Scientist: The target is VacJ from Phaeodactylibacter, possibly just one domain of it: MDFYKINRTALVVKPKPALIEWANEVFPEQPLDYADMDQHDEADIFLLPDFEDVEDVLSHLKANVEDLLSVLLEGWSLDENDWPETLDWALFERFYDYHVETMVTDTIEED

The starting antibody Fv, numbered sequentially along each chain, is: VH: QVQLVQSGAEVKKPGSSVKVSCKASGYKFTSLPIHWVRQAPGQGLEWMGWINPKNDDTQYNEKFKGRVTITADKSTSTAYMELSSLRSEDTAVYYCARGWFLFAYWGQGTTVTVSS VL: DIQMTQSPSSLSASVGDRVTITCKASQNVGRNLAWYQQKPGKAPKSLISSANRLQSGVPSRFSGSGSGTDFTLTISSLQPEDFATYFCQQGFSMPLTFGQGTKVEIK

A model of the two together, with the target as the first chain:
């Protein structure tokens, strides 16, 4: 196995119970229980550009939160009429826990 | 209500170009990408490319490399797909669709017929 | 490119029948799979996203299952309005690709 350090920032997002409550409101015939979910299967990782500071990462995420939420919510419903009306940072923090990692190693040589 | 309305049917000669429009309404045009997908008679669906109207970023299926151009006009909330050097095998219904990776809303389709 | 292969290419069924359509991806796509219904002369209509999430307004007789490479669309009790062509689509990587379609015809 080989190891390739990359200059990227990893954003890890994980569902919070409020996201599952929303999903159950939209799809009441297929209810989910947050306590029974394998959060590993519902977590997403986004490889962002390299940033000098964590504060710059946060500013970048806040400036692009509408896109970030629309990508995540598209995985739940293709109809934006099912989505919350306002896709803002408050909604992101209500639906997701997140953390940022700056030491990223790829085990596949990039083509 | 979200709606994608496409331009009308076209009959073209081989070697010419076609430009199909897709006018979006019922949502903020820059909030989601527009994709172009075609369907030849009796065939499956074939992804051609997409545009993010927020920043005009595009990506094309390599099968159409050099022949397809996708653009967007924010002032009219309209996306365009132009296919050049038309061949008879380009005869198809051309759809626009909205989404990042999966599509809830599709245009009604535009039939393009390329005949010699 | 990820190839999507549907089985069967066509089938004949009667109203009330249970219909099962399969879709196989040439590589792991996780749950990034959608199902569409298309009637002649019409644009595709989304039925299911993320392998098993029924879209709003789609009848509960439709269901999806699977992950990775093997996926199934099921219609538990076929209705007259369900005679159509069904497509799967992977949303994992570009170019986005579709199955060749399964035509469901009246017997």
């Amino acid at each position: 196995m080989d190891f390739y350090k990359i200059n990227r920032t990893a954003l890890v997002v994980k569902p919070k119970p409020a996201l599952i409550e929303w999903a159950n409101e939209v799809f009441p015939e297929q209810p989910l229980d947050y306590a029974d979910m394998d959060q590993h299967d519902e977590a997403d990782i986004f490889l962002l550009p390299d940033f000098e500071d964590v504060e710059d990462v946060l500013s970048h995420l806040k400036a692009n939160v509408e896109d970030l939420l629309s990508v995540l919510l598209e995985g739940w419903s293709l109809d934006e009429n099912d989505w919350p009306e306002t896709l803002d940072w408050a909604l992101f923090e209500r639906f997701y826990d997140y953390h940022v990692e700056t030491m990223v190693t790829d085990t596949i040589e990039e083509d | 209500q979200v709606q994608l309305v496409q331009s009308g049917a076209e009959v073209k000669k081989p070697g010419s170009s076609v430009k199909v429009s897709c006018k979006a309404s019922g949502y903020k045009f820059t909030s989601l990408p527009i994709h172009w997908v075609r369907q030849a008679p009796g065939q499956g669906l074939e992804w051609m490319g997409w545009i993010n109207p927020k920043n005009d970023d595009t990506q094309y299926n390599e099968k159409f490399k050099g022949r397809v151009t996708i653009t967007a006009d924010k002032s009219t909330s309209t996306a365009y797909m132009e296919l050049s050097s038309l061949r008879s095998e380009d005869t198809a219904v051309y759809y626009c669709a909205r989404g990042w990776f999966l599509f809830a809303y599709w245009g009604q389709g535009t039939t393009v017929t390329v005949s010699s | 490119d990820i190839q999507m292969t549907q089985s069967p290419s066509s089938l004949s069924a009667s109203v009330g029948d249970r219909v099962t359509i399969t879709c196989k991806a040439s590589q792991n796509v996780g749950r990034n799979l959608a199902w569409y219904q298309q009637k002649p002369g019409k644009a595709p209509k989304s039925l299911i996203s993320s392998a098993n999430r029924l879209q709003s307004g789609v009848p509960s007789r439709f269901s999806g299952s699977g992950s990775g490479t093997d996926f199934t669309l099921t219609i538990s009790s076929l209705q007259p309005e369900d005679f159509a062509t069904y497509f799967c689509q992977q949303g994992f990587s570009m170019p986005l690709t579709f199955g060749q379609g399964t035509k469901v015809e009246i017997k």

Colleague: All the structures and outcomes here are computed, not measured.

Scientist: If heavy-chain W100S is the only difference from the starting design, does binding stay the same?

Colleague: No, it is predicted to decrease. The tryptophan, in CDR-H3, lies against the target's helical residues D67, S70, V71 and E74, with a hydrogen bond to S70 and a backbone one to E74. Serine probably cannot cover that surface, and the mutant has no reliable pose.

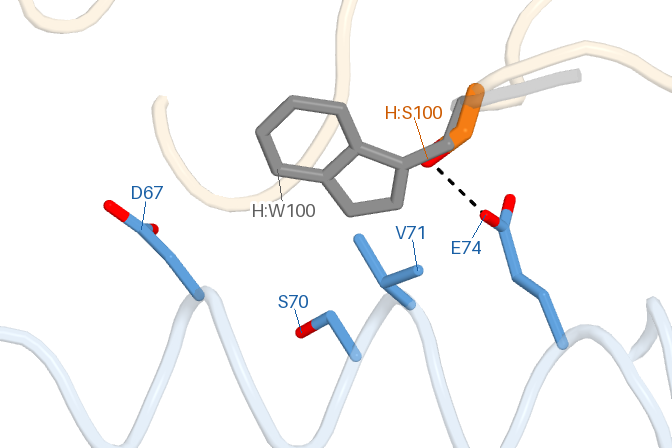
Heavy-chain W100S beside target D67, S70, V71 and E74, with the old side chain gray, the new one orange and target residues blue. Throughout, dashed lines are the polar contacts of just the one model drawn; the text goes by what most predictions agree on, which may be fewer bonds.

Scientist: How would you categorise heavy-chain G99H, L102R and Y105H together with light-chain S49Q?

Colleague: Affinity-reducing, by prediction. In the working design, heavy-chain G99 grazes target E74, and heavy-chain L102 bonds to it through the backbone. That leucine and light-chain S49 touch target L78, while heavy-chain Y105 hydrogen-bonds to target D79. Larger polar groups may suit L78 poorly, but the mutant's placement is uncertain and no single change can be blamed.

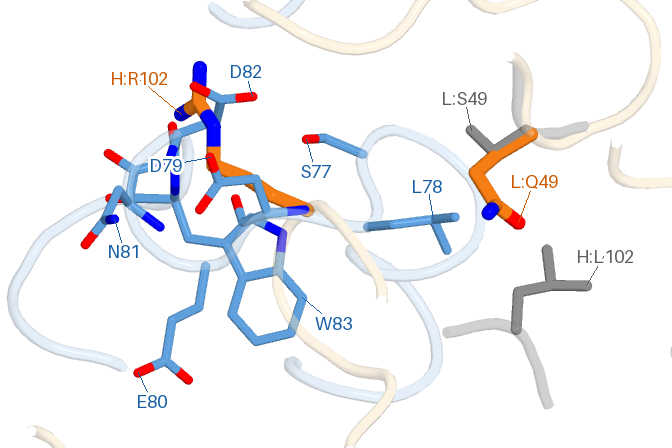
Heavy-chain L102R and light-chain S49Q, overlaid on the earlier pose near target S77 through W83.

Scientist: What is your verdict on heavy-chain F29T: a help, a hindrance or neither?

Colleague: A large predicted help, and it joins the working design. The phenylalanine in CDR-H1 has no lasting target contact, whereas threonine rests against target E66 and makes a backbone hydrogen bond to E80. Heavy-chain K28 gains packing with target N81 and a salt bridge to E85, and heavy-chain V2 meets target E80, though heavy-chain W100 stops packing against E74. The smaller residue may let the loop settle against the target.

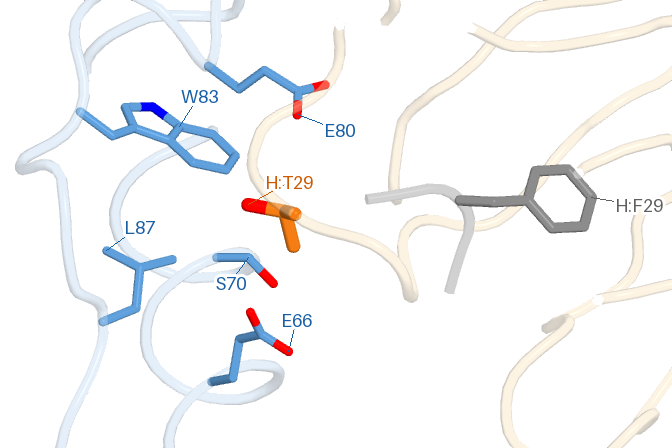
Heavy-chain F29T, with both versions in one pose among target E66, S70, E80, W83 and L87.

Scientist: Suppose we swap in heavy-chain G99L. Is that an upgrade?

Colleague: No, a steep predicted downgrade. Glycine only brushes target E74, and with leucine no dependable pose emerges. CDR-H3 may have no room for a side chain here, or may need a backbone shape that glycine adopts easily.

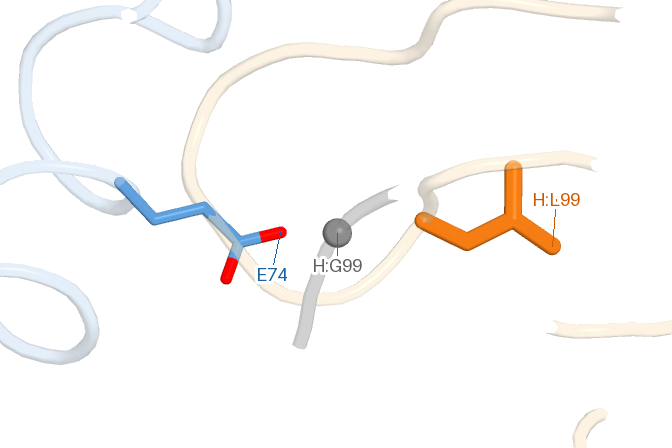
Heavy-chain G99L, overlaid on the earlier pose beside target E74.

Scientist: With heavy-chain K28Q, R98H and F101E plus light-chain S50D, does binding hold steady?

Colleague: No, it is expected to fall sharply, and the complex cannot be placed with confidence. Heavy-chain K28 and R98 normally form salt bridges with target E85 and E80. Heavy-chain F101 has a backbone bond to target E74, and light-chain S50 bonds to the backbone of target G75. Trading two positive charges away and adding two negative ones plausibly suits this acidic surface badly, though the individual effects are unresolved.

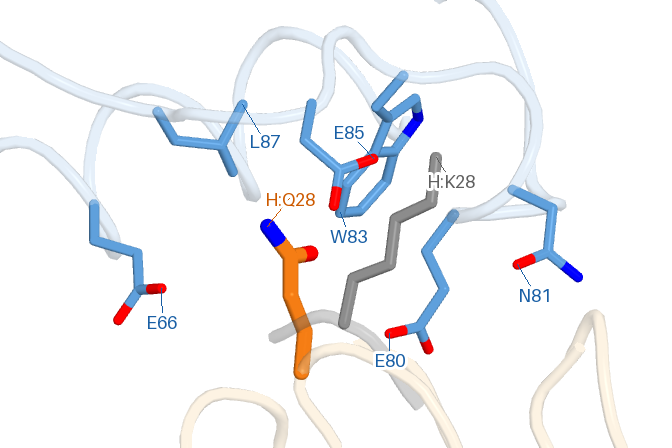
Heavy-chain K28Q, overlaid on the earlier pose near target E66, E80, N81, W83, E85 and L87.

Scientist: Which category does light-chain N52R fall into?

Colleague: Affinity-neutral in the predictions. This CDR-L2 asparagine just skims target Q30. Arginine forms a salt bridge with target E42, and heavy-chain Q1 gains a hydrogen bond to target N81. These contacts bring no clear benefit, so the working design keeps asparagine.

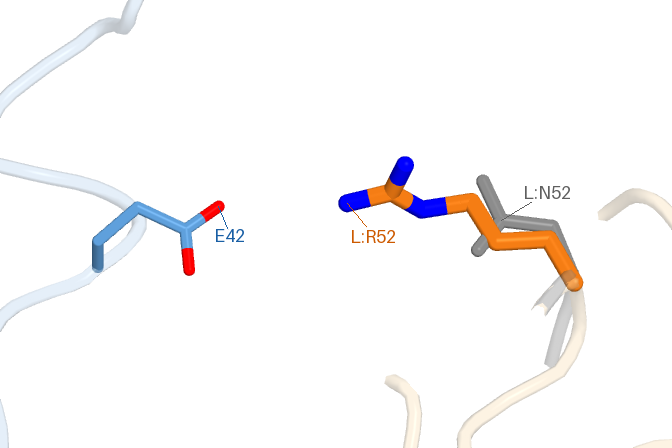
Light-chain N52R beside target E42.

Scientist: And your verdict on heavy-chain T29F and L102S with light-chain R31N and N32D?

Colleague: A major predicted hindrance, with no trustworthy pose. The mutant undoes the helpful threonine, puts a polar serine where leucine meets target L78, and removes the arginine that pairs with target E42. It also adds a negative charge at light-chain 32, which has no consistent contact. The reversal is a natural suspect, but any of them could contribute.

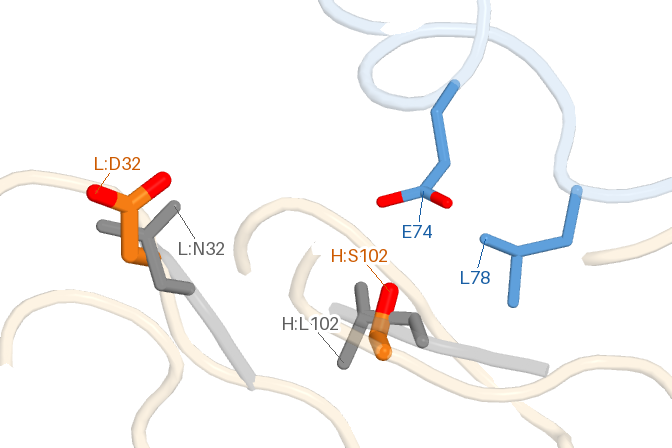
Heavy-chain L102S and light-chain N32D, with target E74 and L78.

Scientist: Would swapping in heavy-chain G99N be an upgrade?

Colleague: No, a large modelled downgrade. Asparagine is more polar than leucine, yet it too leaves no convincing pose in place of glycine's light touch on target E74. So greasiness alone seems not to be the problem.

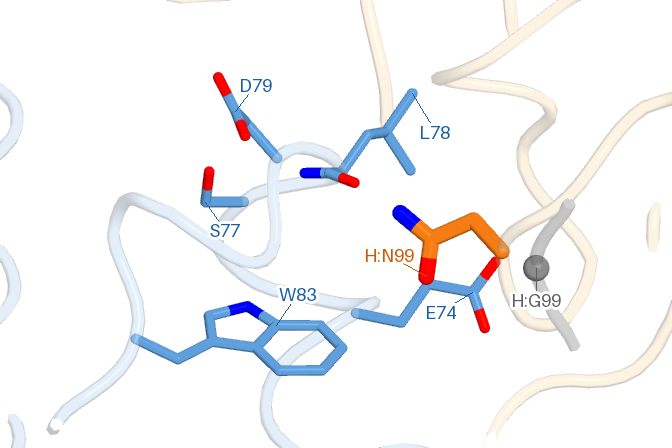
Heavy-chain G99N, overlaid on the earlier pose near target E74, S77, L78, D79 and W83.

Scientist: If heavy-chain G99F is the only change, is binding unaffected?

Colleague: No, predicted binding drops steeply, again without a settled pose. Aliphatic, polar and aromatic replacements all fare badly beside target E74, which suggests that glycine's value lies in its tiny size or backbone freedom.

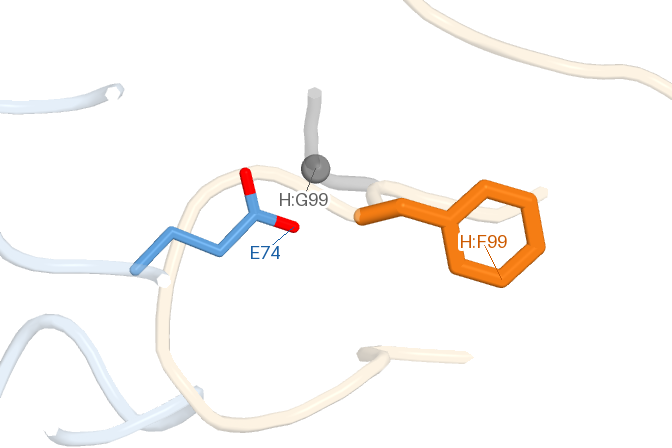
Heavy-chain G99F, overlaid on the earlier pose beside target E74.

Scientist: How do you classify heavy-chain W100H?

Colleague: As affinity-reducing, computationally. Histidine keeps the packing with target S70 and V71 and the backbone bond to E74, and it also leans on E74. But it loses contact with D67 and the hydrogen bond to S70. The smaller ring apparently spans too little of the helix.

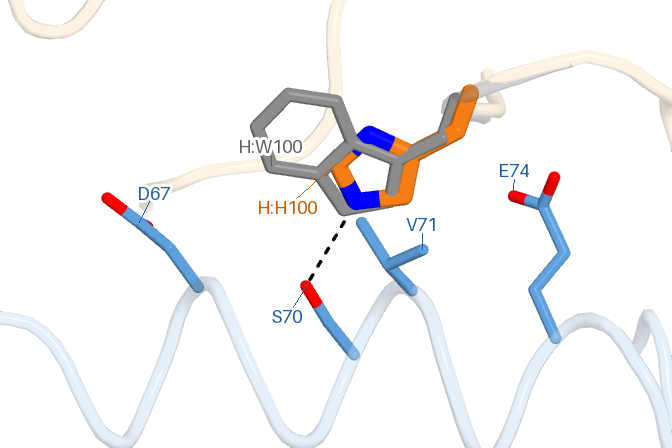
Heavy-chain W100H with target D67, S70, V71 and E74.

Scientist: Is light-chain S49M a help, a hindrance or neither?

Colleague: A severe hindrance in the predictions. This framework serine touches target L78, and methionine extends that to G75 and W76. Elsewhere, though, heavy-chain K28 loses its salt bridge to target E85, and light-chain S56 its hydrogen bond to target D82. The extra bulk may nudge the partners out of alignment.

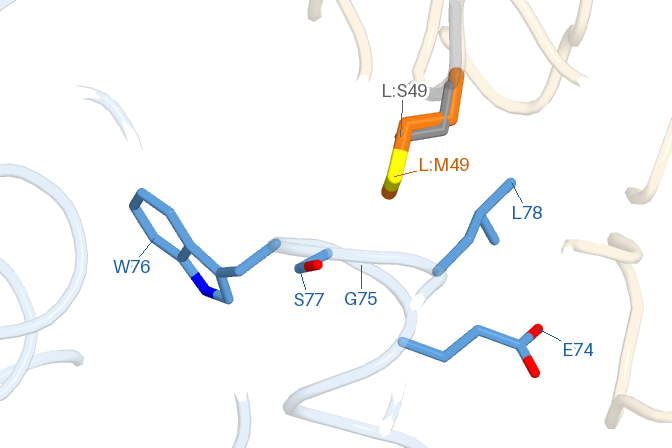
Light-chain S49M with target E74, G75, W76, S77 and L78.

Scientist: Suppose heavy-chain W100S goes into the current working design. An upgrade?

Colleague: No, a predicted downgrade here too, although now there is a pose to inspect. Serine keeps the backbone bond to target E74 and adds another hydrogen bond to it, but gives up D67, S70 and V71. Heavy-chain F101 and L102 lose their backbone bonds to E74. Heavy-chain K28 shifts its packing from target N81 to E80, bonding to that backbone, and heavy-chain T29 gains a bond to target E66. The new polar contacts seem not to replace the broad ring.

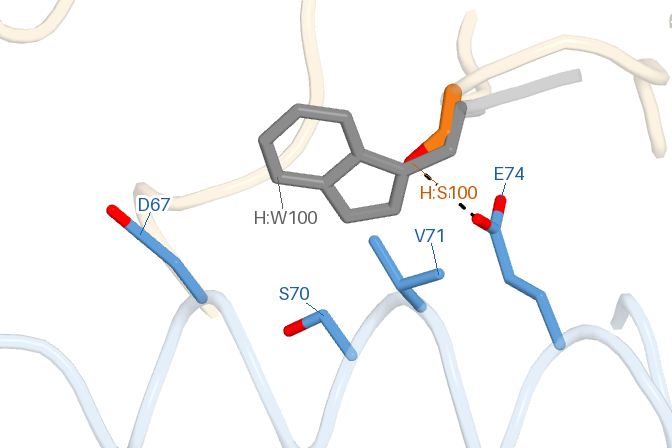
Heavy-chain W100S with target D67, S70, V71 and E74.

Scientist: Does binding stay the same with heavy-chain L102A alone?

Colleague: No, it is predicted to increase, and the working design takes this change. Alanine still touches target L78. The backbone bond from this position to target E74 goes, but heavy-chain W100 regains its packing against E74. Perhaps a methyl group is enough for L78 and lets CDR-H3 sit more comfortably.

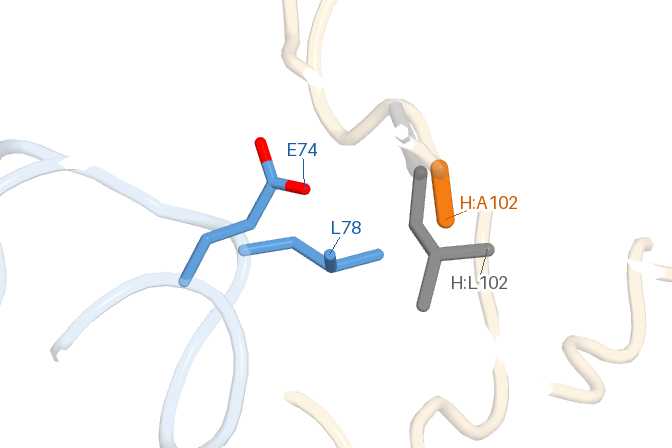
Heavy-chain L102A with target E74 and L78.

Scientist: How would you categorise heavy-chain T30D, N52K and D56G combined with light-chain N52R?

Colleague: Affinity-enhancing by prediction, so all four are carried forward. Heavy-chain 30 only grazes target E66 before and after, and the other three positions make no stable contact either way. Heavy-chain Q1 gains a hydrogen bond to target N81, but that also appears with light-chain N52R alone, without benefit. The contacts don't explain the result. A more positive net charge might suit the acidic target, but no one change can take the credit.

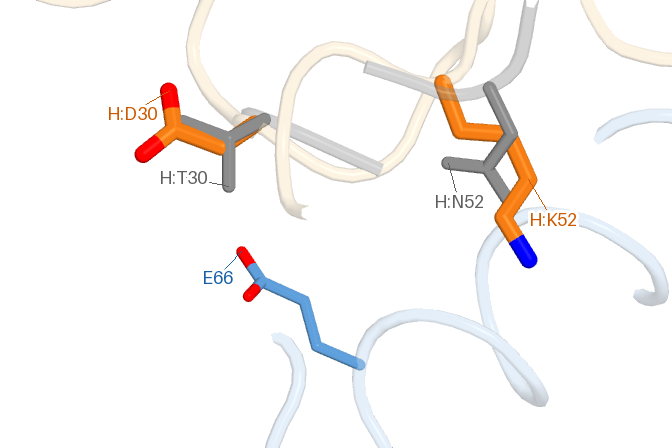
Heavy-chain T30D and N52K, with target E66.

Scientist: What is your verdict on light-chain S50R?

Colleague: Neither help nor hindrance, as modelled, so serine stays. Its hydrogen bond to the backbone of target G75 gives way to arginine packing against that residue, while heavy-chain W100 gains contact with target D67. The trade looks even, and the added charge finds no salt bridge.

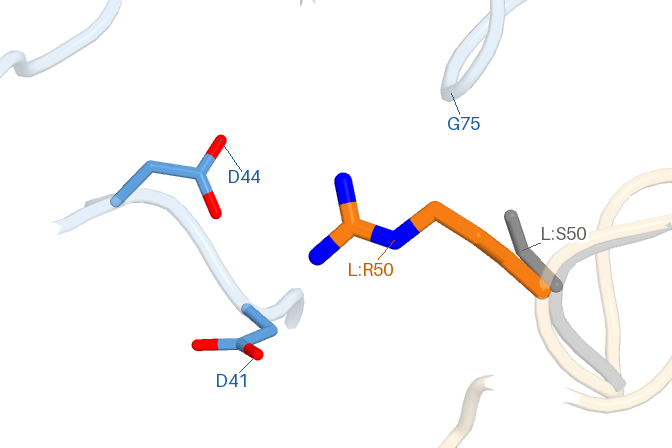
Light-chain S50R with target D41, D44 and G75.

Scientist: Which design comes out best overall?

Colleague: The one with heavy-chain F29T, T30D, N52K, D56G and L102A plus light-chain N52R. It has a confidently modelled interface and is predicted to bind far better than the start: VH: QVQLVQSGAEVKKPGSSVKVSCKASGYKTDSLPIHWVRQAPGQGLEWMGWIKPKNGDTQYNEKFKGRVTITADKSTSTAYMELSSLRSEDTAVYYCARGWFAFAYWGQGTTVTVSS VL: DIQMTQSPSSLSASVGDRVTITCKASQNVGRNLAWYQQKPGKAPKSLISSARRLQSGVPSRFSGSGSGTDFTLTISSLQPEDFATYFCQQGFSMPLTFGQGTKVEIK

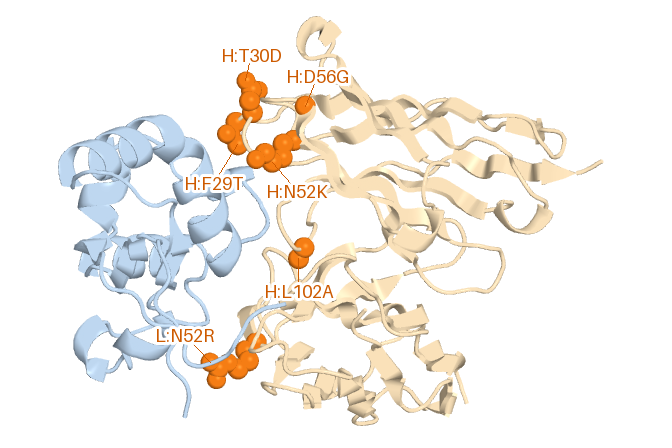
The whole final complex, with the target pale blue, the binder pale orange and side chains that differ from the start as orange spheres.

Scientist: So what does this target want from a binder?

Colleague: The predictions favor a broad aromatic side chain, heavy-chain W100, across target S70, V71 and E74, with glycine just before it. Around target L78 they favor compact residues, heavy-chain A102 and A104 and light-chain S49. Threonine at heavy-chain 29, against target E66, is much preferred to phenylalanine.

Positive side chains meet the surrounding acids: heavy-chain K28 pairs with target E85, K54 with E66 and D67, and R98 with E80, while light-chain R31 pairs with target D41 and R53 with E42. Heavy-chain Y105 and light-chain S56 add hydrogen bonds to target D79 and D82, though most of these contacts are never tested individually.

The predictions argue against replacing heavy-chain G99, shrinking heavy-chain W100 or enlarging light-chain S49, and more tentatively against stripping positive charge. An extra arginine or an extra contact does not by itself improve predicted binding.